Target, a BLUF domain-containing protein from Brevundimonas: MVLHRVIYASEAVGATGVSTLTLAHILGASEANNRRDGITAAVMFHRGHIVQAMEGRRADLDRLMLRLLADRRHTGLRVLVDTPISSRMLPDAISVCPDPRALLERIGVVEISRLTANEAEAMLDFKYAA

Starting antibody Fv, numbered sequentially along each chain: VH: QVQLQESGPGLVKPSETLSLTCTVSGFSVSDYQSHWVRQAPGKGLEWLGVILGDGGTNYNTPFTSRLTISVDTSKNQFSLKLSSVTAADTAVYYCAREDEVSLDHWGQGTLVTVSS VL: EIVLTQSPDFQSVTPKEKVTITCRASQSVLFVLHWYQQKPDQSPKLLIKHASELESGIPSRFSGSGSGTDFTLTINSLEAEDAATYYCQQLISQPFTFGQGTKLEIK

Structure prediction before any mutation:
């Protein structure tokens, strides 16, 4: 059974005044759905930007991605990482980054709108340690 | 029957605003994402932008300063305005519906020529 | 911006032959790649969505395969009415982009 990792970035539509909890629901990911589908995920929200890493089987990730792409509450999606993996780095069905600014500063990300694949993968180590 | 039809002037003078309307039937414009795509004569397809049913928009980068896409849910229409046109904007303009993250229905297209 | 590169640009084919058209993406588009057919003076028509899903009303001689960066449209037994220009399109990452097109002509 081959696992995959997908990391994407997107922008919340009309995000002024929208809570982090509301943004998490935008992603179409819930703890229950991810647990049922064998998906583990981590998400960061920062100044209207969404970055989510997801790990699981290809078919399950594709179904989740279709829901995310169809969701009208975010736009500008970019796939940063799409790779087979031998083992998971993400332990939870979903987790939310508690301090995005601190994480971005630690990694050295200057502009989140230009986040690279290497920077996105570096964020996994910090999410796992949290 | 899902249908989309573009309408508007076929000739626009340089520096003026190109204005098109897409009238849809068989679905509500408020329930789908609606796209504009163009094709210069003898060339390929170029995505211009998208509007959500609630009015949110995203535009292809070269057009962000000149392009406005809007929706009128009461008329079941969405529209395109492209300001400051030049001969490079001469093209067939298509409207299209997005369903299940694909452009499943397209209008017939309307040629707009930018000429003095 | 994701660049989609089709191959070949042009192909002259005999009816009943198998035709293969490829599309390569400059970065992964996962499964979100679509194929359109455009006949002269007509609008594009969706043939294959999500890499391999045949659109309703499209003949079964058309099929699609691939994921990630490498995709293929196949016409198993070409018909005369299949003479057209074929485009791939990604709808995953803005700006949404099309391949440059593959023109098929009948010998």
């Amino acid at each position: 059974m081959v696992l995959h990792r997908v990391i994407y970035a997107s922008e919340a539509v009309g995000a002024t005044g929208v809570s982090t909890l509301t943004l998490a629901h935008i992603l179409g990911a819930s703890e229950a759905n991810n647990r049922r589908d064998g998906i583990t995920a981590a998400v960061m929200f920062h100044r209207g930007h969404i970055v989510q890493a997801m790990e699981g089987r290809r078919a399950d990730l594709d179904r989740l991605m279709l829901r995310l792409l169809a969701d009208r509450r975010h736009t500008g999606l970019r796939v940063l990482v799409d790779t087979p993996i031998s083992s998971r780095m993400l332990p939870d069905a979903i987790s939310v980054c508690p301090d995005p600014r601190a994480l971005l500063e630690r990694i050295g990300v200057v502009e989140i709108s230009r986040l690279t694949a290497n920077e996105a993968e570096a964020m996994l180590d910090f999410k796992y340690a949290a | 029957q899902v249908q989309l039809q573009e309408s508007g002037p076929g000739l626009v003078k340089p520096s003026e605003t190109l204005s098109l309307t897409c009238t849809v039937s068989g679905f509500s414009v408020s329930d789908y994402q609606s796209h504009w795509v163009r094709q210069a004569p003898g060339k390929g397809l170029e995505w211009l932008g998208v509007i959500l049913g609630d009015g949110g928009t995203n535009y292809n980068t070269p057009f962000t300063s000149r392009l406005t896409i809007s929706v009128d849910t009461s008329k079941n229409q969405f529209s395109l305005k492209l300001s400051s046109v030049t001969a490079a904007d001469t093209a067939v303009y298509y409207c299209a519906r997005e369903d299940e993250v694909s452009l499943d229905h397209w209008g017939q297209g309307t040629l707009v020529t930018v000429s003095s | 911006e994701i660049v989609l590169t089709q191959s070949p640009d042009f192909q002259s084919v005999t009816p009943k032959e198998k035709v293969t058209i490829t599309c390569r993406a400059s970065q992964s588009v996962l499964f979100v790649l679509h194929w359109y057919q455009q006949k002269p003076d007509q609008s594009p028509k969706l043939l294959i969505k999500h890499a391999s899903e045949l659109e309703s009303g499209i003949p079964s001689r058309f099929s699609g395969s691939g994921s990630g960066t490498d995709f293929t449209l196949t016409i198993n037994s070409l018909e005369a009415e299949d003479a057209a220009t074929y485009y791939c399109q990604q709808l995953i990452s803005q700006p949404f982009t099309f391949g440059q097109g593959t023109k098929l002509e009948i010998k």

All structures and effects on binding were computed with a model rather than measured.

## Design 1

Heavy-chain Leu52→Thr + light-chain Gln94→Tyr + light-chain Phe96→Leu were made together. Leu52 had rested against target Arg72, Gln94 had grazed target Thr75, Gly76 and Leu77, and Phe96 had made no consistent target contact.

The design scored far below the start and was dropped. The model could no longer place the antibody reliably on the target, and the loss could not be assigned to any one mutation.

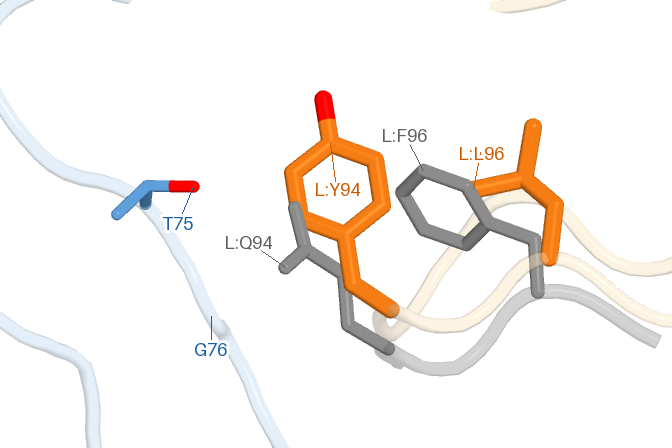
Light-chain Gln94→Tyr + Phe96→Leu near target Thr75 and Gly76, with old side chains in gray, new ones in orange and target residues in blue. Only one of the repeated predictions is pictured each time, with dashes for its possible hydrogen bonds; the text follows the consensus of the predictions, so the two can differ.

## Design 2

Light-chain Ile92→Lys, in CDR-L3, replaced a hydrophobic side chain lying against target Leu69 and Val79.

Predicted binding was essentially unchanged, and Ile92 stayed. The lysine hydrogen-bonded to the backbone of target Leu77, and the antibody shifted. Light-chain Ser28 lost its hydrogen bond to target Asp82, while light-chain Leu30 came away from target Val6 and Asp82. The new bond may have offset these losses.

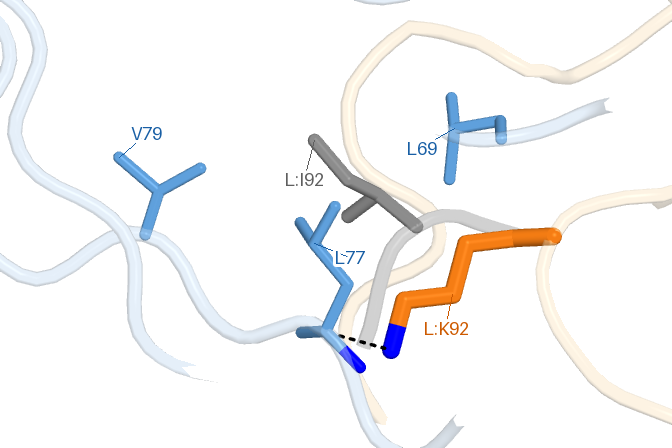
Light-chain Ile92→Lys with target Leu69, Leu77 and Val79.

## Design 3

Light-chain His50→Asp changed a CDR-L2 residue that sat against Leu66, in a target helix.

The mutation was predicted to impair binding severely and was rejected. No dependable binding orientation emerged. Burying a carboxylate beside leucine would be costly, although losing the histidine ring could itself have been responsible.

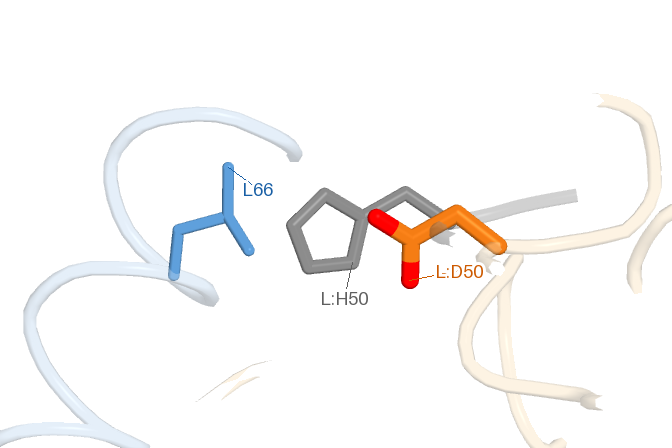
Light-chain His50→Asp beside target Leu66.

## Design 4

Light-chain His50→Val put a small hydrophobic residue where the histidine had met target Leu66.

This design also scored far below the start, so His50 was retained. Again the model settled on no clear complex. Since both an acidic and a nonpolar replacement fared badly, the position probably depended on histidine's reach, flat shape or polar nitrogens.

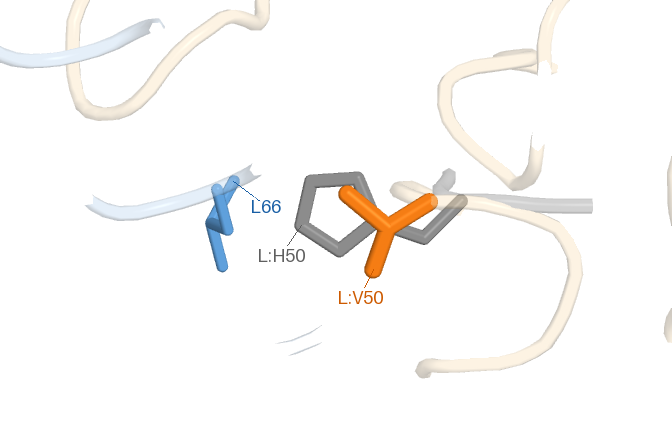
Light-chain His50→Val beside target Leu66.

## Design 5

Light-chain Gln94→Arg lengthened a CDR-L3 side chain that had only brushed target Thr75, Gly76 and Leu77.

The mutation was predicted to improve binding, making this the best design so far. Arg94 formed a hydrogen bond to target Thr75. Its longer reach and hydrogen-donating guanidinium group plausibly turned a glancing contact into a useful one.

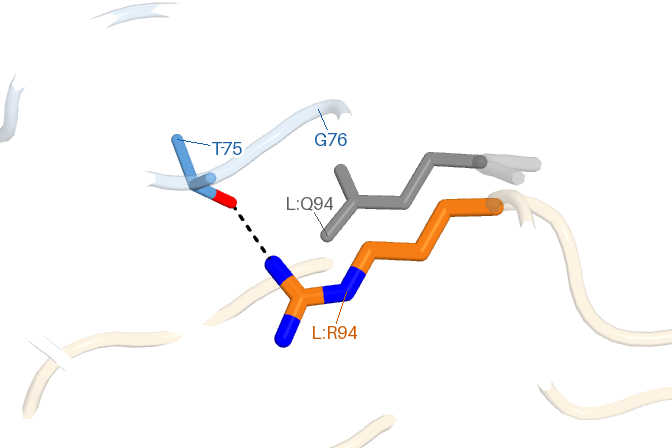
Light-chain Gln94→Arg with target Thr75 and Gly76.

## Design 6

With light-chain Arg94 in place, light-chain Val32→Ala trimmed a CDR-L1 residue in marginal contact with target Leu69.

The result scored far below the best design so far, and valine was kept. The complex could not be modelled with confidence. So faint a contact hardly explained so large a loss; in this background, valine may have helped hold the neighboring loops in shape.

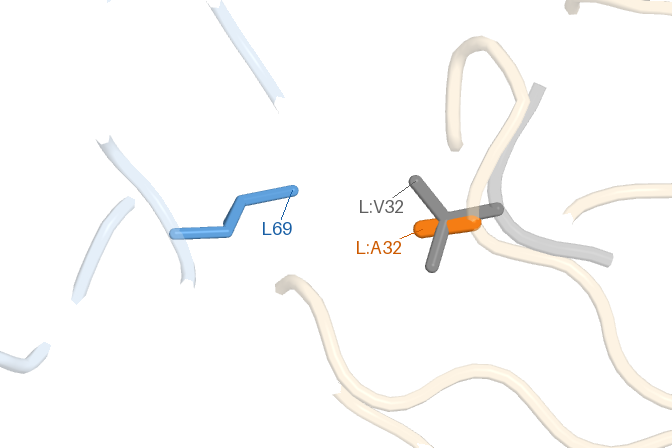
Light-chain Val32→Ala near target Leu69.

## Design 7

Light-chain Leu91→Ser placed a small polar residue at a CDR-L3 position that had no persistent contact with the target.

It scored above the best design so far and was carried forward. Ser91 made no steady contact either, and light-chain Arg94 lost its hydrogen bond to target Thr75, so the contacts did not explain the gain. Removing bulk may have let the loop settle differently.

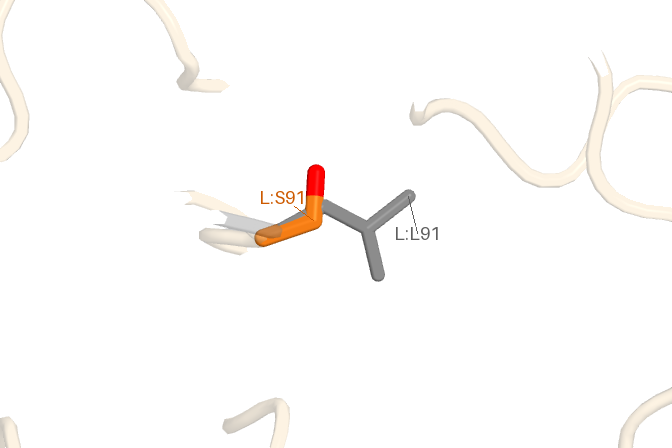
Light-chain Leu91→Ser, with no target residue close enough to draw.

## Design 8

Heavy-chain Leu52→Ser + heavy-chain Asp99→Lys + light-chain Glu53→Thr altered CDR-H2, CDR-H3 and CDR-L2. Leu52 had leaned on target Arg72, whereas neither acidic residue had consistently reached the target.

The combination was predicted to improve binding, and all three mutations joined light-chain Ser91 and Arg94 in the best design so far. Ser52 only skimmed target Arg72, and Lys99 and Thr53 gained no lasting contacts, leaving the improvement unexplained by direct interactions. The antibody's more positive net charge might have contributed, but no mutation was tested alone.

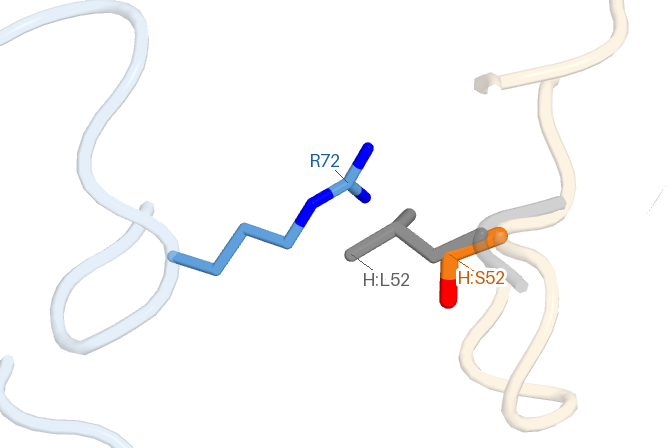
Heavy-chain Leu52→Ser beside target Arg72.

## Design 9

Light-chain Ser28→Lys replaced a CDR-L1 serine that touched and hydrogen-bonded to Asp82, on a target strand.

The model predicted greatly impaired binding, and the mutation was discarded. Lys28 lay against target Val79 and Asp82, but its hydrogen bond went to the aspartate's backbone. Opposite charges did not yield a salt bridge here, perhaps because lysine was too long for the spacing that suited serine's hydroxyl.

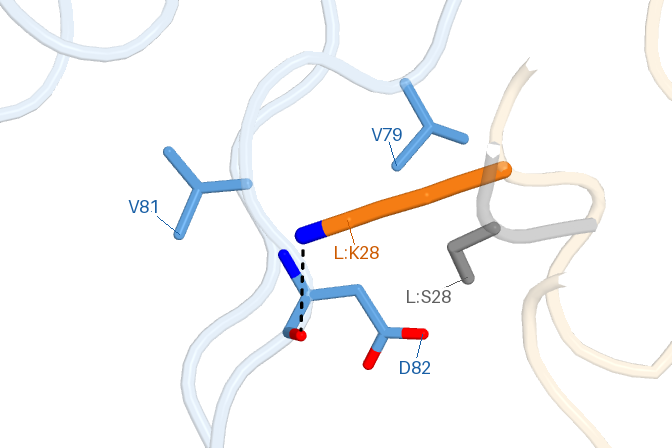
Light-chain Ser28→Lys with target Val79, Val81 and Asp82.

## Design 10

The light chain received Ser28→Tyr + Phe31→His + Ser93→Glu. Ser28 had hydrogen-bonded to target Asp82, Phe31 had covered target Asp62, Met65 and Leu66, and Ser93 had hydrogen-bonded to the backbone of target Leu77.

Scoring far below the best design so far, this combination was set aside. It gave no trustworthy bound arrangement from which to read contacts. A smaller, more polar ring against the helix and larger replacements for both serines were all plausible causes, and their effects could not be separated.

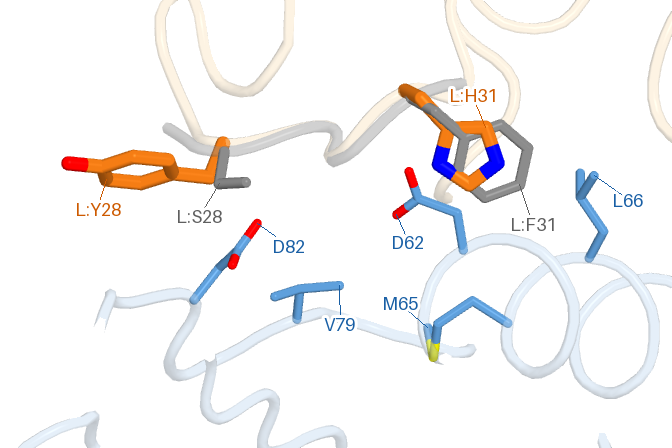
Light-chain Phe31→His + Ser28→Tyr with target Asp62, Met65, Leu66, Val79 and Asp82.

## Design 11

Light-chain Phe96→Tyr added a hydroxyl to a CDR-L3 ring that made no regular contact with the target.

The design scored about level with the best design so far, and Phe96 remained. Tyr96 did not engage the target either, consistent with a conservative change outside the contact surface.

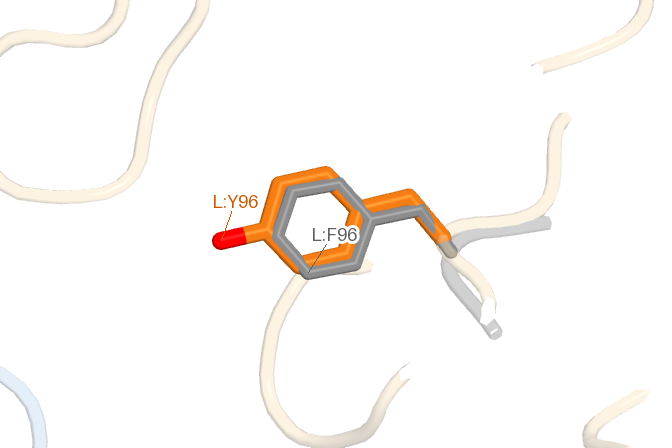
Light-chain Phe96→Tyr, with no target residue near enough to show.

## Design 12

Light-chain Val32→Ala was repeated, now with the mutations from designs 7 and 8 present. In this background, Val32 sat firmly against target Leu69.

Predicted binding hardly changed, and the mutation was not adopted. Ala32 only grazed target Leu69, but light-chain Phe31 gained contact with that leucine, while light-chain Ile92 lost contact with target Met65. Phe31 may have compensated for the missing methyl groups. The contrast with design 6 suggested that the need for valine depended on the surrounding sequence.

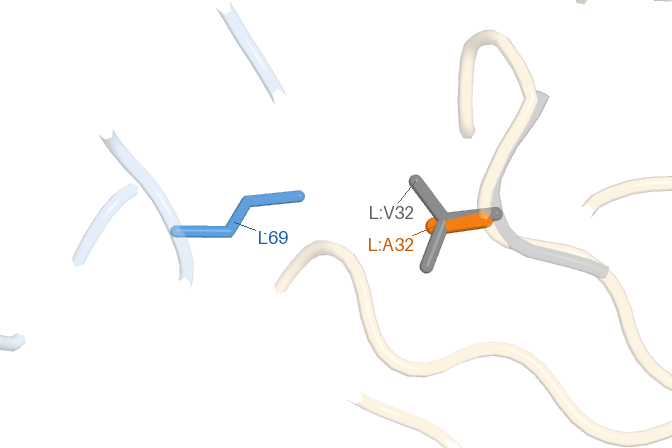
Light-chain Val32→Ala beside target Leu69.

## Design 13

Light-chain Ile92→Thr introduced a shorter, more polar side chain where isoleucine now nestled among target Met65, Leu69, Leu77 and Val79.

Binding was predicted to be strongly impaired, so isoleucine stayed. Thr92 scarcely reached target Leu69, Leu77 and Val79, and light-chain Phe31 lost contact with target Met65. Threonine probably left this hydrophobic patch underfilled. Lysine, tolerated in the earlier background of design 2, had offered a longer aliphatic stem and a backbone hydrogen bond.

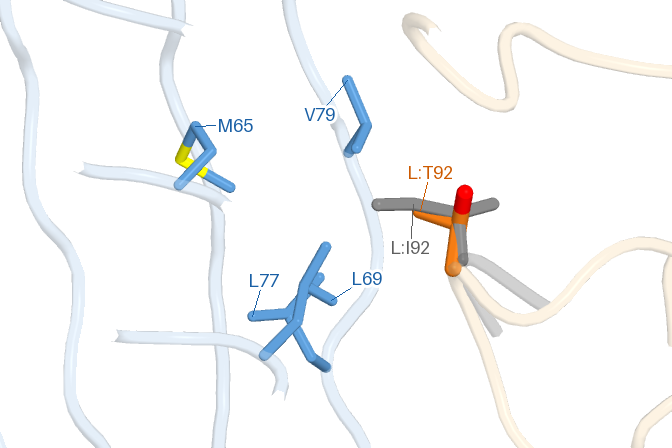
Light-chain Ile92→Thr with target Met65, Leu69, Leu77 and Val79.

## Design 14

Light-chain Ser28→Tyr + Leu30→Thr + Ser91→Phe were combined. Ser28 had hydrogen-bonded to target Asp82, Leu30 had fitted against target Val6, Met65, Val79 and Asp82, and Ser91 had by now come into faint contact with target Leu69.

The design scored below the best design so far and was not kept. Tyr28 preserved the hydrogen bond and also met target Val79, but Thr30 retained only Val79, and Phe91 still just brushed Leu69. Light-chain Ile92 lost target Met65 and Val79, and light-chain Ser93 lost its bond to the target Leu77 backbone. Reduced hydrophobic contact was a likely cause, though no single mutation could be blamed.

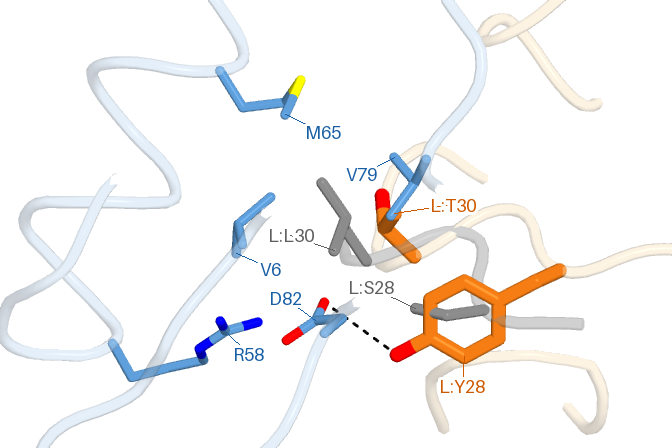
Light-chain Leu30→Thr + Ser28→Tyr with target Val6, Arg58, Met65, Val79 and Asp82.

## What the predictions favored

Design 8 was the best overall, carrying heavy-chain Leu52→Ser + Asp99→Lys and light-chain Glu53→Thr + Leu91→Ser + Gln94→Arg. It scored far above the start, and its interface was predicted with moderate confidence.

Final sequence: VH: QVQLQESGPGLVKPSETLSLTCTVSGFSVSDYQSHWVRQAPGKGLEWLGVISGDGGTNYNTPFTSRLTISVDTSKNQFSLKLSSVTAADTAVYYCAREKEVSLDHWGQGTLVTVSS VL: EIVLTQSPDFQSVTPKEKVTITCRASQSVLFVLHWYQQKPDQSPKLLIKHASTLESGIPSRFSGSGSGTDFTLTINSLEAEDAATYYCQQSISRPFTFGQGTKLEIK

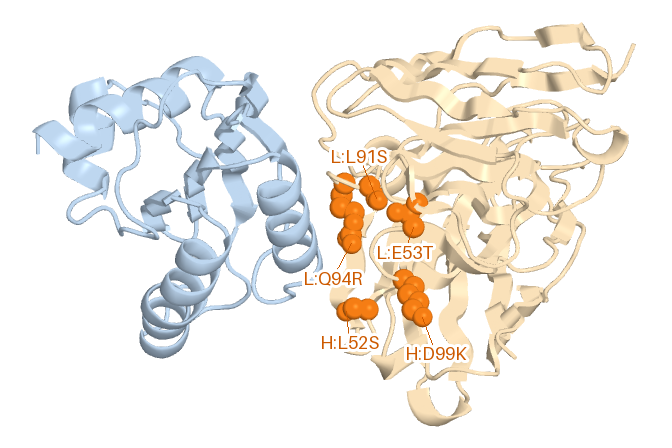
The final complex, with the target in pale blue, the antibody in pale orange and side chains that differ from the start as orange spheres.

The predictions favored a binder that covered the target's hydrophobic patch around Met65, Leu66, Leu69 and Val79, mainly through the light chain. Sizable nonpolar side chains carried this contact: light-chain Leu30, Phe31 and Ile92, although Leu30 and Phe31 were mutated only in combinations. Light-chain His50 was preferred against target Leu66, while light-chain Val32 and heavy-chain Val101 met target Leu69. At the edges, small hydroxyl-bearing residues supplied hydrogen bonds, from light-chain Ser28 to target Asp82 and from light-chain Ser93 to the target Leu77 backbone.

In the light chain, the predictions argued against lysine at 28, aspartate or valine at 50 and threonine at 92, and alanine at 32 was tolerated only in the later background. They favored preserving the hydrophobic center and its flanking serines while varying peripheral positions, where all the predicted gains arose.